# A nanobody at the surface of the RelE toxin

Target, the addiction module toxin RelE from the Parcubacteria group: MEIRNFSTDVDKFLESLEEITRSKVSKVLHMLIMVGNEIEMPYSKSLGGGLFELRISGKVPIRIIYCFHENCAILLHAFAKKTDRIAKRELDLAKRRQTAIS

Starting nanobody: QVQLVESGGGLVQPGGSLRLSCAASGFTFSDSEMNWVRQPPGKGLEWVSDIDEDGDWITYVDSVEGRFTIIRDNDKKMVYLQMTSLKTEDTAVYYCAKDDYDVDTEKYKHEGQGTQVTVSS

Predicted structure:
Amino acid sequence: MEIRNFSTDVDKFLESLEEITRSKVSKVLHMLIMVGNEIEMPYSKSLGGGLFELRISGKVPIRIIYCFHENCAILLHAFAKKTDRIAKRELDLAKRRQTAIS
Amino acid sequence: QVQLVESGGGLVQPGGSLRLSCAASGFTFSDSEMNWVRQPPGKGLEWVSDIDEDGDWITYVDSVEGRFTIIRDNDKKMVYLQMTSLKTEDTAVYYCAKDDYDVDTEKYKHEGQGTQVTVSS
């Protein structure tokens, strides 16, 4: 499975992460590459509507919302999940980006 | 100090029902996703279900979907697993867990003793 980022803001966010967190993100992304659409918990969770969430736990939990498109996984939005809930605006951004692909 | 105390397990016949409870303390419960994981006899931990902080996003492992329901009560700091149509394959020690899967060790962390569910005719 090939991975593509929707836009450079995804690249910039992932590159801004601390070394340990970046290493954990890389491990989960590698799993997505190797397993493709068969990926499941604990690495990935379906959000419905063709959206999925990569889950990277740790000191600063990271979430990456993505979709599948033409044999690629498109990383739509990446963010740090603070101790607060996932804000609706993060999901809405990912939904808008998903629509832009289709 | 995080504390998770599971209860509600028991011996039931196939097709039976149980409701597991998990009492949480020592952390901001309403900010945490919660999971049920289980350990069948002689096997490692398996993920069963999760529920997000508000209860808006719920997922299940395929083998229990349609039979198990995860519920949370943020006011009481409780998470529940309502199990129906139980099968012998569901026999396990059940633990609730925070969202603490470690990709480096490939393990869930659990804090409680768990509660035994035994499904036997």

The site on RelE included a helix carrying K24, K27 and V28, strands carrying K45, R55 and R63, and loops around P42, S57 and R85. Numbering is sequential along each chain, with no antibody scheme applied. All structures and binding effects here were computed, and none was measured. Each step made one or more swaps in the running best, initially the starting nanobody, which had no reliably modelled position on RelE.

## The binder's CDR3 loop and its surroundings

In step 1, the swap D104Q was predicted to impair binding. It replaced a negative charge in CDR3 with a longer, neutral amide. Neither version could be placed on RelE with confidence, so no contact explained the decline.

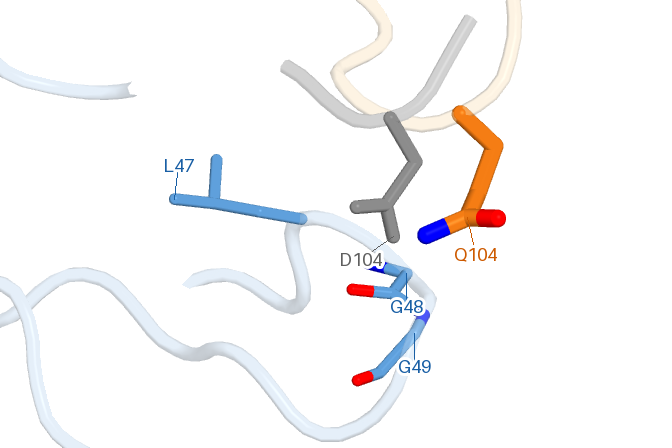
Binder D104Q near target L47, G48 and G49, with the old binder laid onto the new pose (old side chain gray, new one orange, target residues blue). Only one of the repeated predictions is pictured each time, with dashes for its possible hydrogen bonds; some don't hold up in repeat predictions, and the text doesn't count them.

Step 2 paired I58T with V103F, and predicted affinity was lower than for the starting design. The end of CDR2 became more polar, while a compact CDR3 side chain became an aromatic ring. The pose stayed uncertain, and the effects could not be separated.

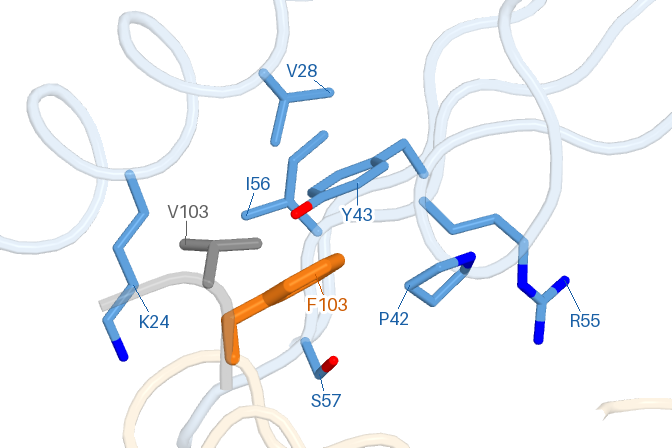
Binder V103F among target K24, V28, P42 and Y43.

D102G and Y108V, in step 3, were predicted to destabilize the complex. CDR3 lost an acid and an aromatic ring, and glycine may have loosened its backbone, but there was no dependable pose to check this against.

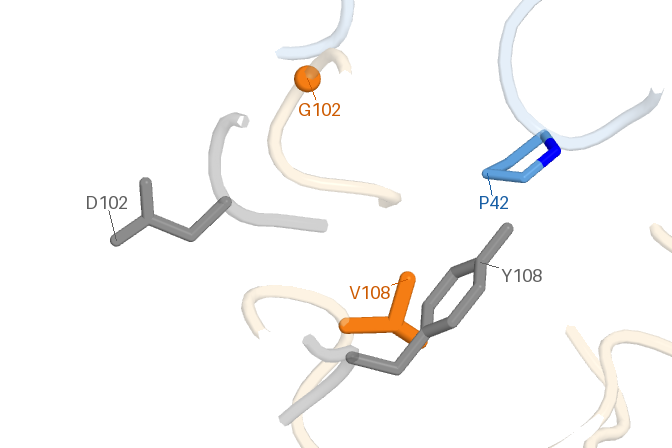
Binder D102G and Y108V with target P42, the old binder laid onto the new pose.

Step 4 combined N35G with D104T and also gave lower predicted affinity. It removed a side chain just past CDR1 and neutralized binder position 104, again without a settled binding mode.

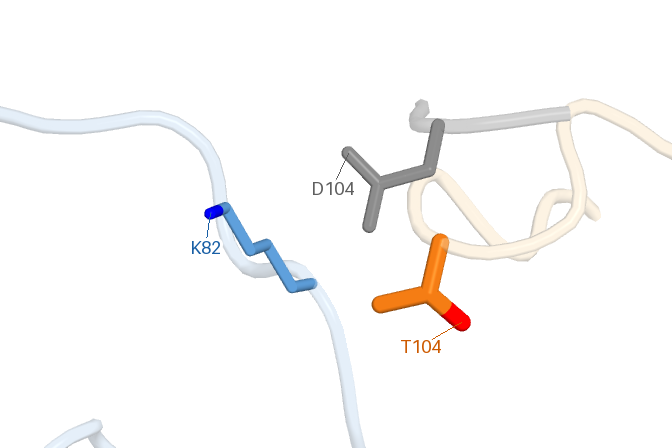
Binder D104T with target K82, the old binder laid onto the new pose.

In step 5, V103Y and E106Q were predicted to impair binding. CDR3 became bulkier and less acidic, and its contacts remained unresolved. The starting nanobody was still the running best.

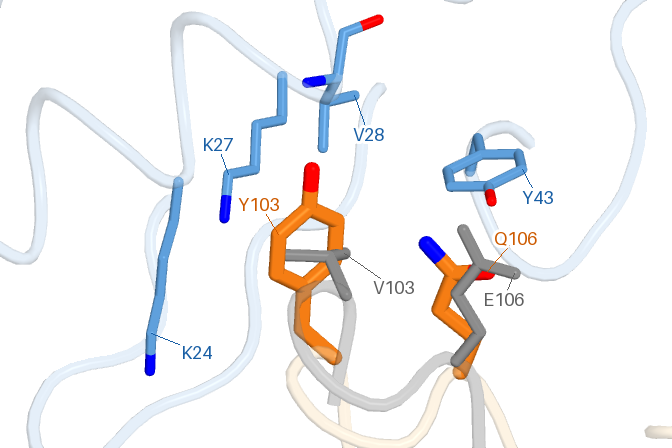
Binder V103Y and E106Q with target K24, K27, V28 and Y43.

## The target's P42 loop and K24 helix

Step 6 introduced E53Y, I58T and Y101F, and predicted affinity was higher. A well-defined pose emerged. Binder F101 rested against target P42 and Y43, whose rings suit a nonpolar partner, and made a backbone hydrogen bond to target S57. Binder Y53, in CDR2, only grazed target R85, and T58 had no consistent partner. The contacts suggested a role for F101, although no swap was tested alone. All three entered the running best.

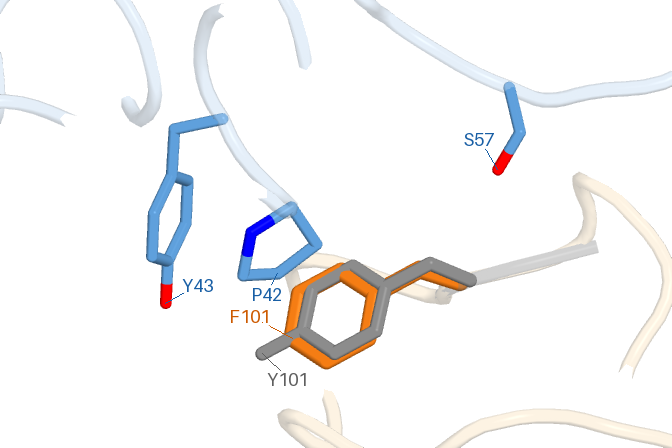
Binder Y101F with target P42, Y43 and S57.

D31F, S32F and D104R, in step 7, were predicted to destabilize the complex severely, and the pose became uncertain. Binder D104 had formed salt bridges with target K24 and K27, so arginine there may have been repelled. In CDR1, D31 had brushed target D84 and S32 had lacked a regular contact, but adjacent phenylalanines could also have disturbed that loop.

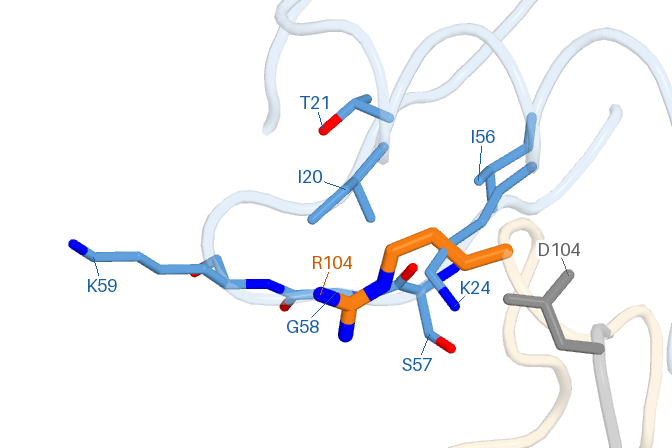
Binder D104R laid onto the earlier pose, with target I20, T21, K24, S57 and K59.

Step 8 made the single swap D104S, which was predicted to improve binding. Serine gave up the salt bridges to target K24 and K27, keeping only a faint touch, and the nanobody shifted. Binder D31 gained a salt bridge to target R85, and binder S30 a backbone hydrogen bond to the same residue. Against this, binder D99 lost its bridges to target R55 and R63, binder V103 left target V28, and binder D62 approached the like-charged target E40. The new hold on R85 may have outweighed these costs. S104 was carried forward.

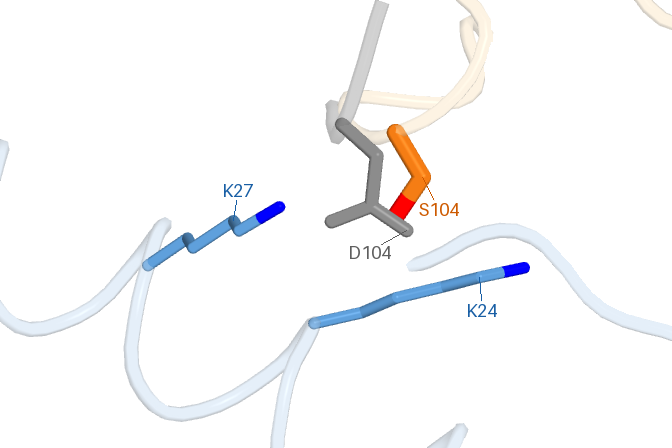
Binder D104S with target K24 and K27.

## The target's strands and R85 loop

With D31E, Y53D and D100F in step 9, predicted affinity was much lower. Binder D31 had paired with target R85, and binder Y53 had lain against that arginine. Binder D100 had bridged to target R55 and R63 while resting on S57. Phenylalanine could not offset those positive charges, a plausible cause, but the R85 partners changed too and no reliable pose remained.

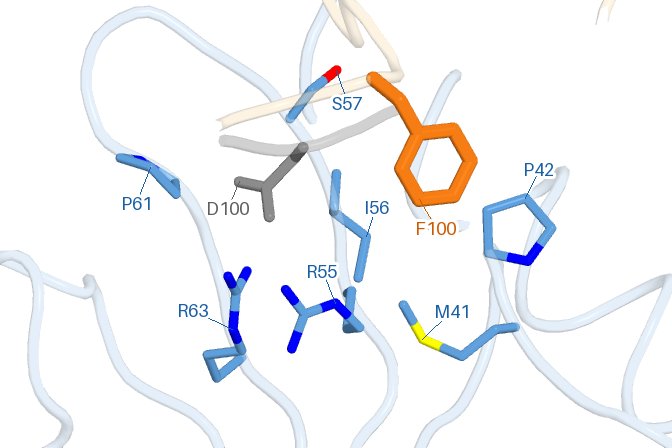
Binder D100F laid onto the earlier pose, with target R55, S57, P61 and R63.

Step 10 brought D50W, W57Q and Y108V, which were predicted to impair binding sharply. Binder D50, at the base of CDR2, had formed a salt bridge with target K45, whereas W57 and Y108 had only skimmed target G48 and P42, respectively. Replacing a small, paired acid with a bulky indole was the likeliest problem, although the variant's placement was too uncertain to confirm it.

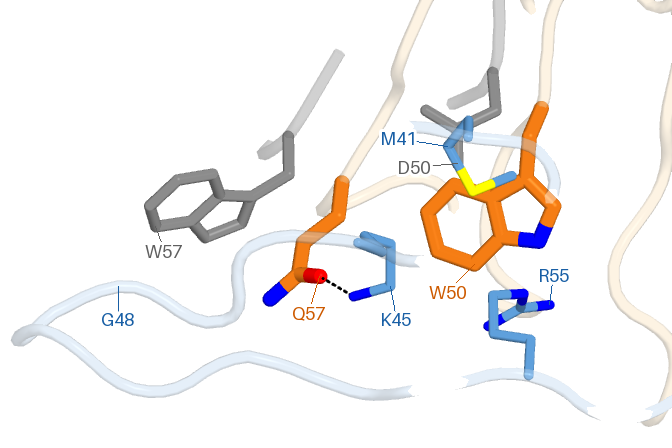
Binder D50W and W57Q with target M41, K45, G48 and R55.

In step 11, D100F and V103P were predicted to destabilize the complex greatly. The acid facing target R55 and R63 was again gone, as was any clear pose. Binder V103 had nestled against target K24, K27 and Y43, where lysine's hydrocarbon stem and tyrosine's ring offer nonpolar surface. Proline may have added to the loss by constraining the CDR3 backbone.

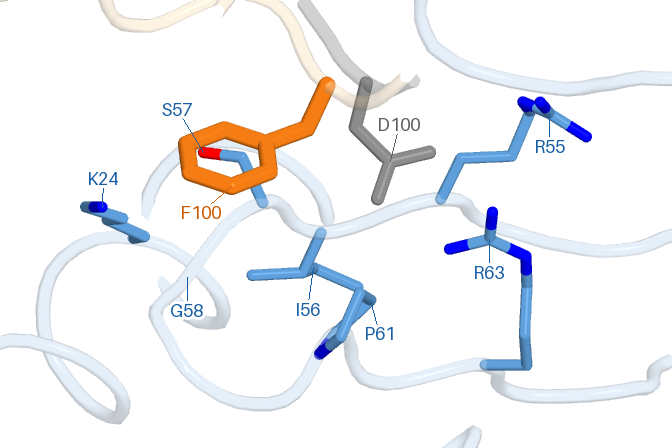
Binder D100F laid onto the earlier pose, with target K24, R55, S57 and R63.

D31V stood alone in step 12, and predicted affinity was far lower. Valine could not keep the aspartate's salt bridge to target R85, and the nanobody no longer had a definite position. With only one swap involved, this was direct support for the importance of binder D31, probably through its charge.

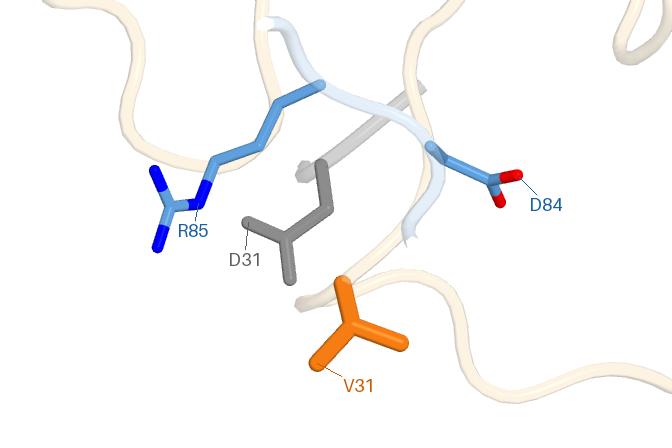
Binder D31V with target D84 and R85.

Step 13, W57T with K98H, left predicted affinity about the same. The binder lost W57's glancing contact with target G48 and K98's salt bridge to target D84, along with the backbone bond from S30 to target R85. Meanwhile, binder V103 regained target V28, and binder D99 was no longer close to the like-charged target D84. These changes may have cancelled out, or the lost contacts may have mattered little. The step 8 design remained the running best.

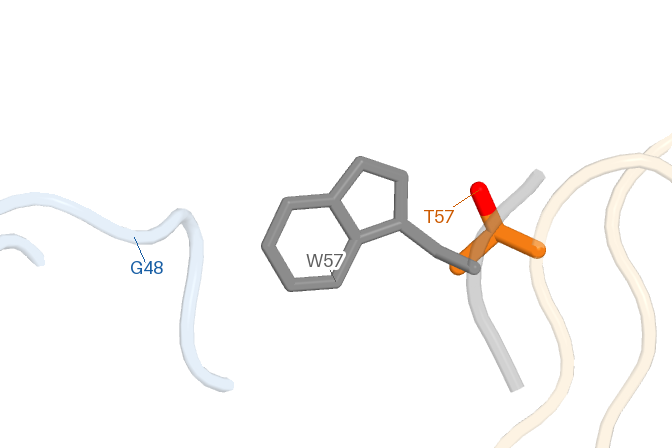
Binder W57T with target G48.

## CDR3 across the target's helix and strands

F101M and S104D, in step 14, were predicted to improve binding greatly. Binder M101 lay on target P42 and Y43 as phenylalanine had, the restored D104 renewed its salt bridges to target K24 and K27, and binder V103 reached target V28. Flexible methionine may have let CDR3 settle more closely against the helix. Aspartate could not simply be given the credit, since serine had outperformed it alongside F101 in step 8. Its value seemed to depend on the neighbouring residues and the pose. Both swaps joined the running best.

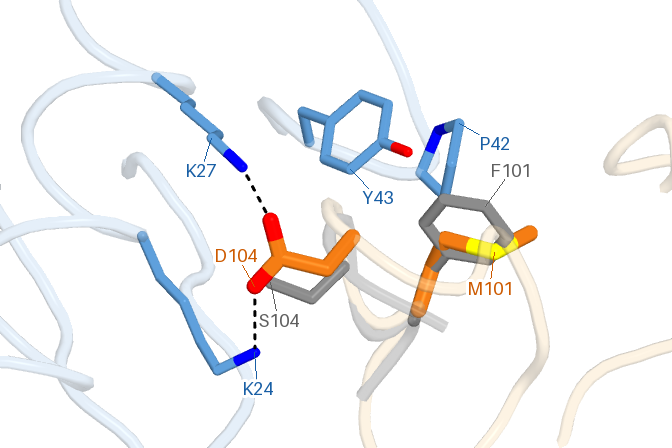
Binder F101M and S104D with target K24, K27, P42 and Y43.

Step 15 combined S32N, K98N and V103Y, and predicted affinity was much lower. Binder S32 and K98 had made only marginal contact with target D84, while V103 had fitted among target K24, K27, V28 and Y43. Tyrosine was perhaps too large for that space, though the accompanying swaps and an unresolved pose left this open.

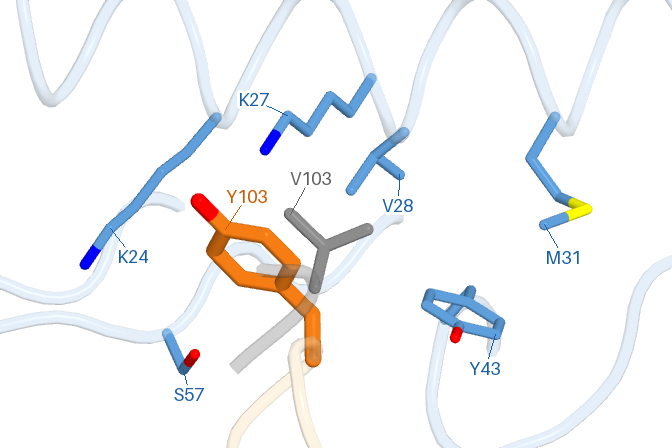
Binder V103Y among target K24, K27, V28, M31 and Y43.

In step 16, M101V and D104W were predicted to destabilize the complex markedly, leaving no trustworthy pose. Short, branched valine may not have covered target P42 and Y43 as methionine had. Tryptophan added bulk while removing the charge that had paired with target K24 and K27. Either could have been responsible.

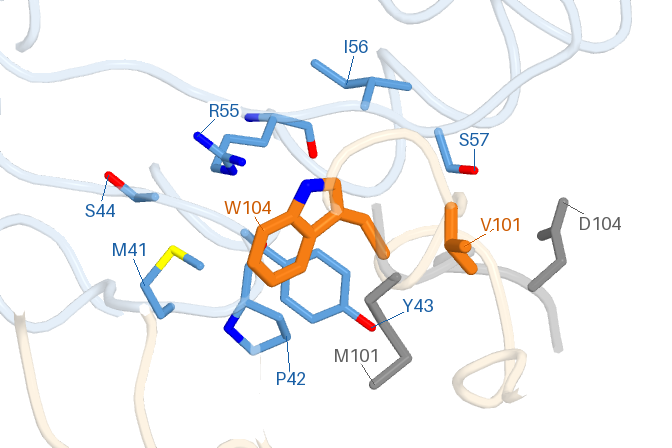
Binder M101V and D104W laid onto the earlier pose, with target M41, P42, Y43, R55 and S57.

The lone swap of step 17, D100S, was predicted to impair binding severely. The aspartate's salt bridges to target R55 and R63 were no longer possible, and the binding mode became unclear. Serine is small, so crowding was an unlikely cause. Loss of charge fitted both this result and the earlier D100F variants.

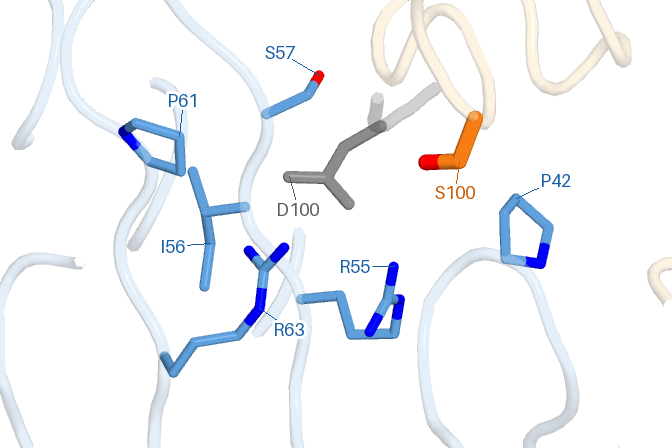
Binder D100S with target R55, S57, P61 and R63.

Step 18 made V103Q, D104E and K109E, and predicted affinity was far lower. The nanobody moved, and its Q103 left the target helix to hydrogen-bond with the backbone of target P42, R55 and S57. Binder E104 kept the negative charge but found no lasting partner, and E109 lost the lysine's light contact with target G58 and K59.

Elsewhere, binder E33 gained a salt bridge to target K81 and W57 met target L91, while binder S30 let go of target R85 and D100 came off target S57. The new polar contacts apparently did not make up for the lost fit against the helix, and the swaps were not kept.

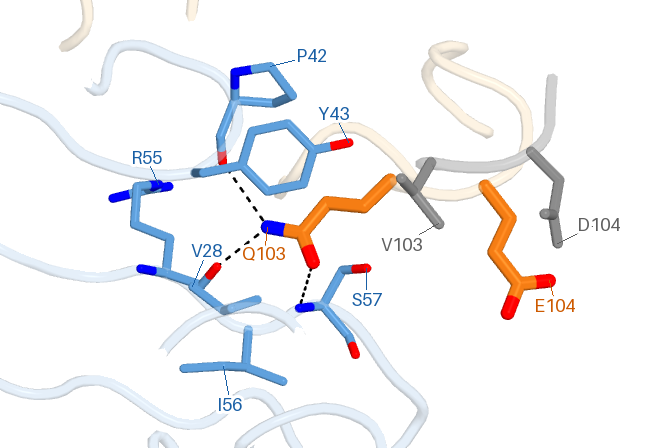
Binder V103Q and D104E with target V28, P42, Y43, R55 and S57, the old binder laid onto the new pose.

## The whole interface

The best design overall came from step 14: QVQLVESGGGLVQPGGSLRLSCAASGFTFSDSEMNWVRQPPGKGLEWVSDIDYDGDWTTYVDSVEGRFTIIRDNDKKMVYLQMTSLKTEDTAVYYCAKDDMDVDTEKYKHEGQGTQVTVSS

Its predicted affinity was far higher than the starting nanobody's, and its interface was modelled with confidence. It differed by E53Y, I58T and Y101M, with position 104 back at aspartate.

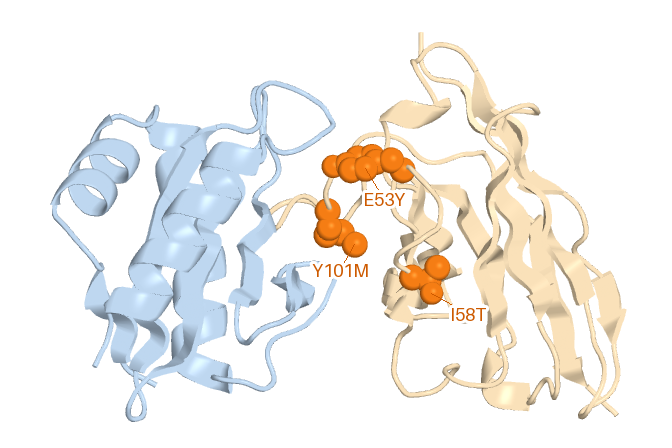
The final complex, with RelE pale blue, the nanobody pale orange and side chains that differ from the start as orange spheres.

The predictions favored a binder that met RelE's lysines and arginines with well-placed acids. Single swaps gave the firmest support to binder D31, facing target R85, and D100, facing target R55 and R63. In the final model, binder E33 also paired with target K45 and R55, D50 with target K45, and D102 with target K24. Binder D104 bridged to target K24 and K27 in the design carrying M101, although serine was preferred alongside F101.

Among these charges, the predictions favored nonpolar side chains of fitting size: methionine at binder 101 over target P42 and Y43, and valine at 103 against the helix. The binder's aromatic W47, Y53 and W57 lay on target M41 and P42, R85, and L47, respectively, though none was tested alone.

The changes to avoid, by these predictions, were removing the acid at binder 31 or 100 and, on less direct evidence from combined swaps, placing tryptophan at 50, an aromatic, proline or glutamine at 103, or a bulky or positive side chain at 104.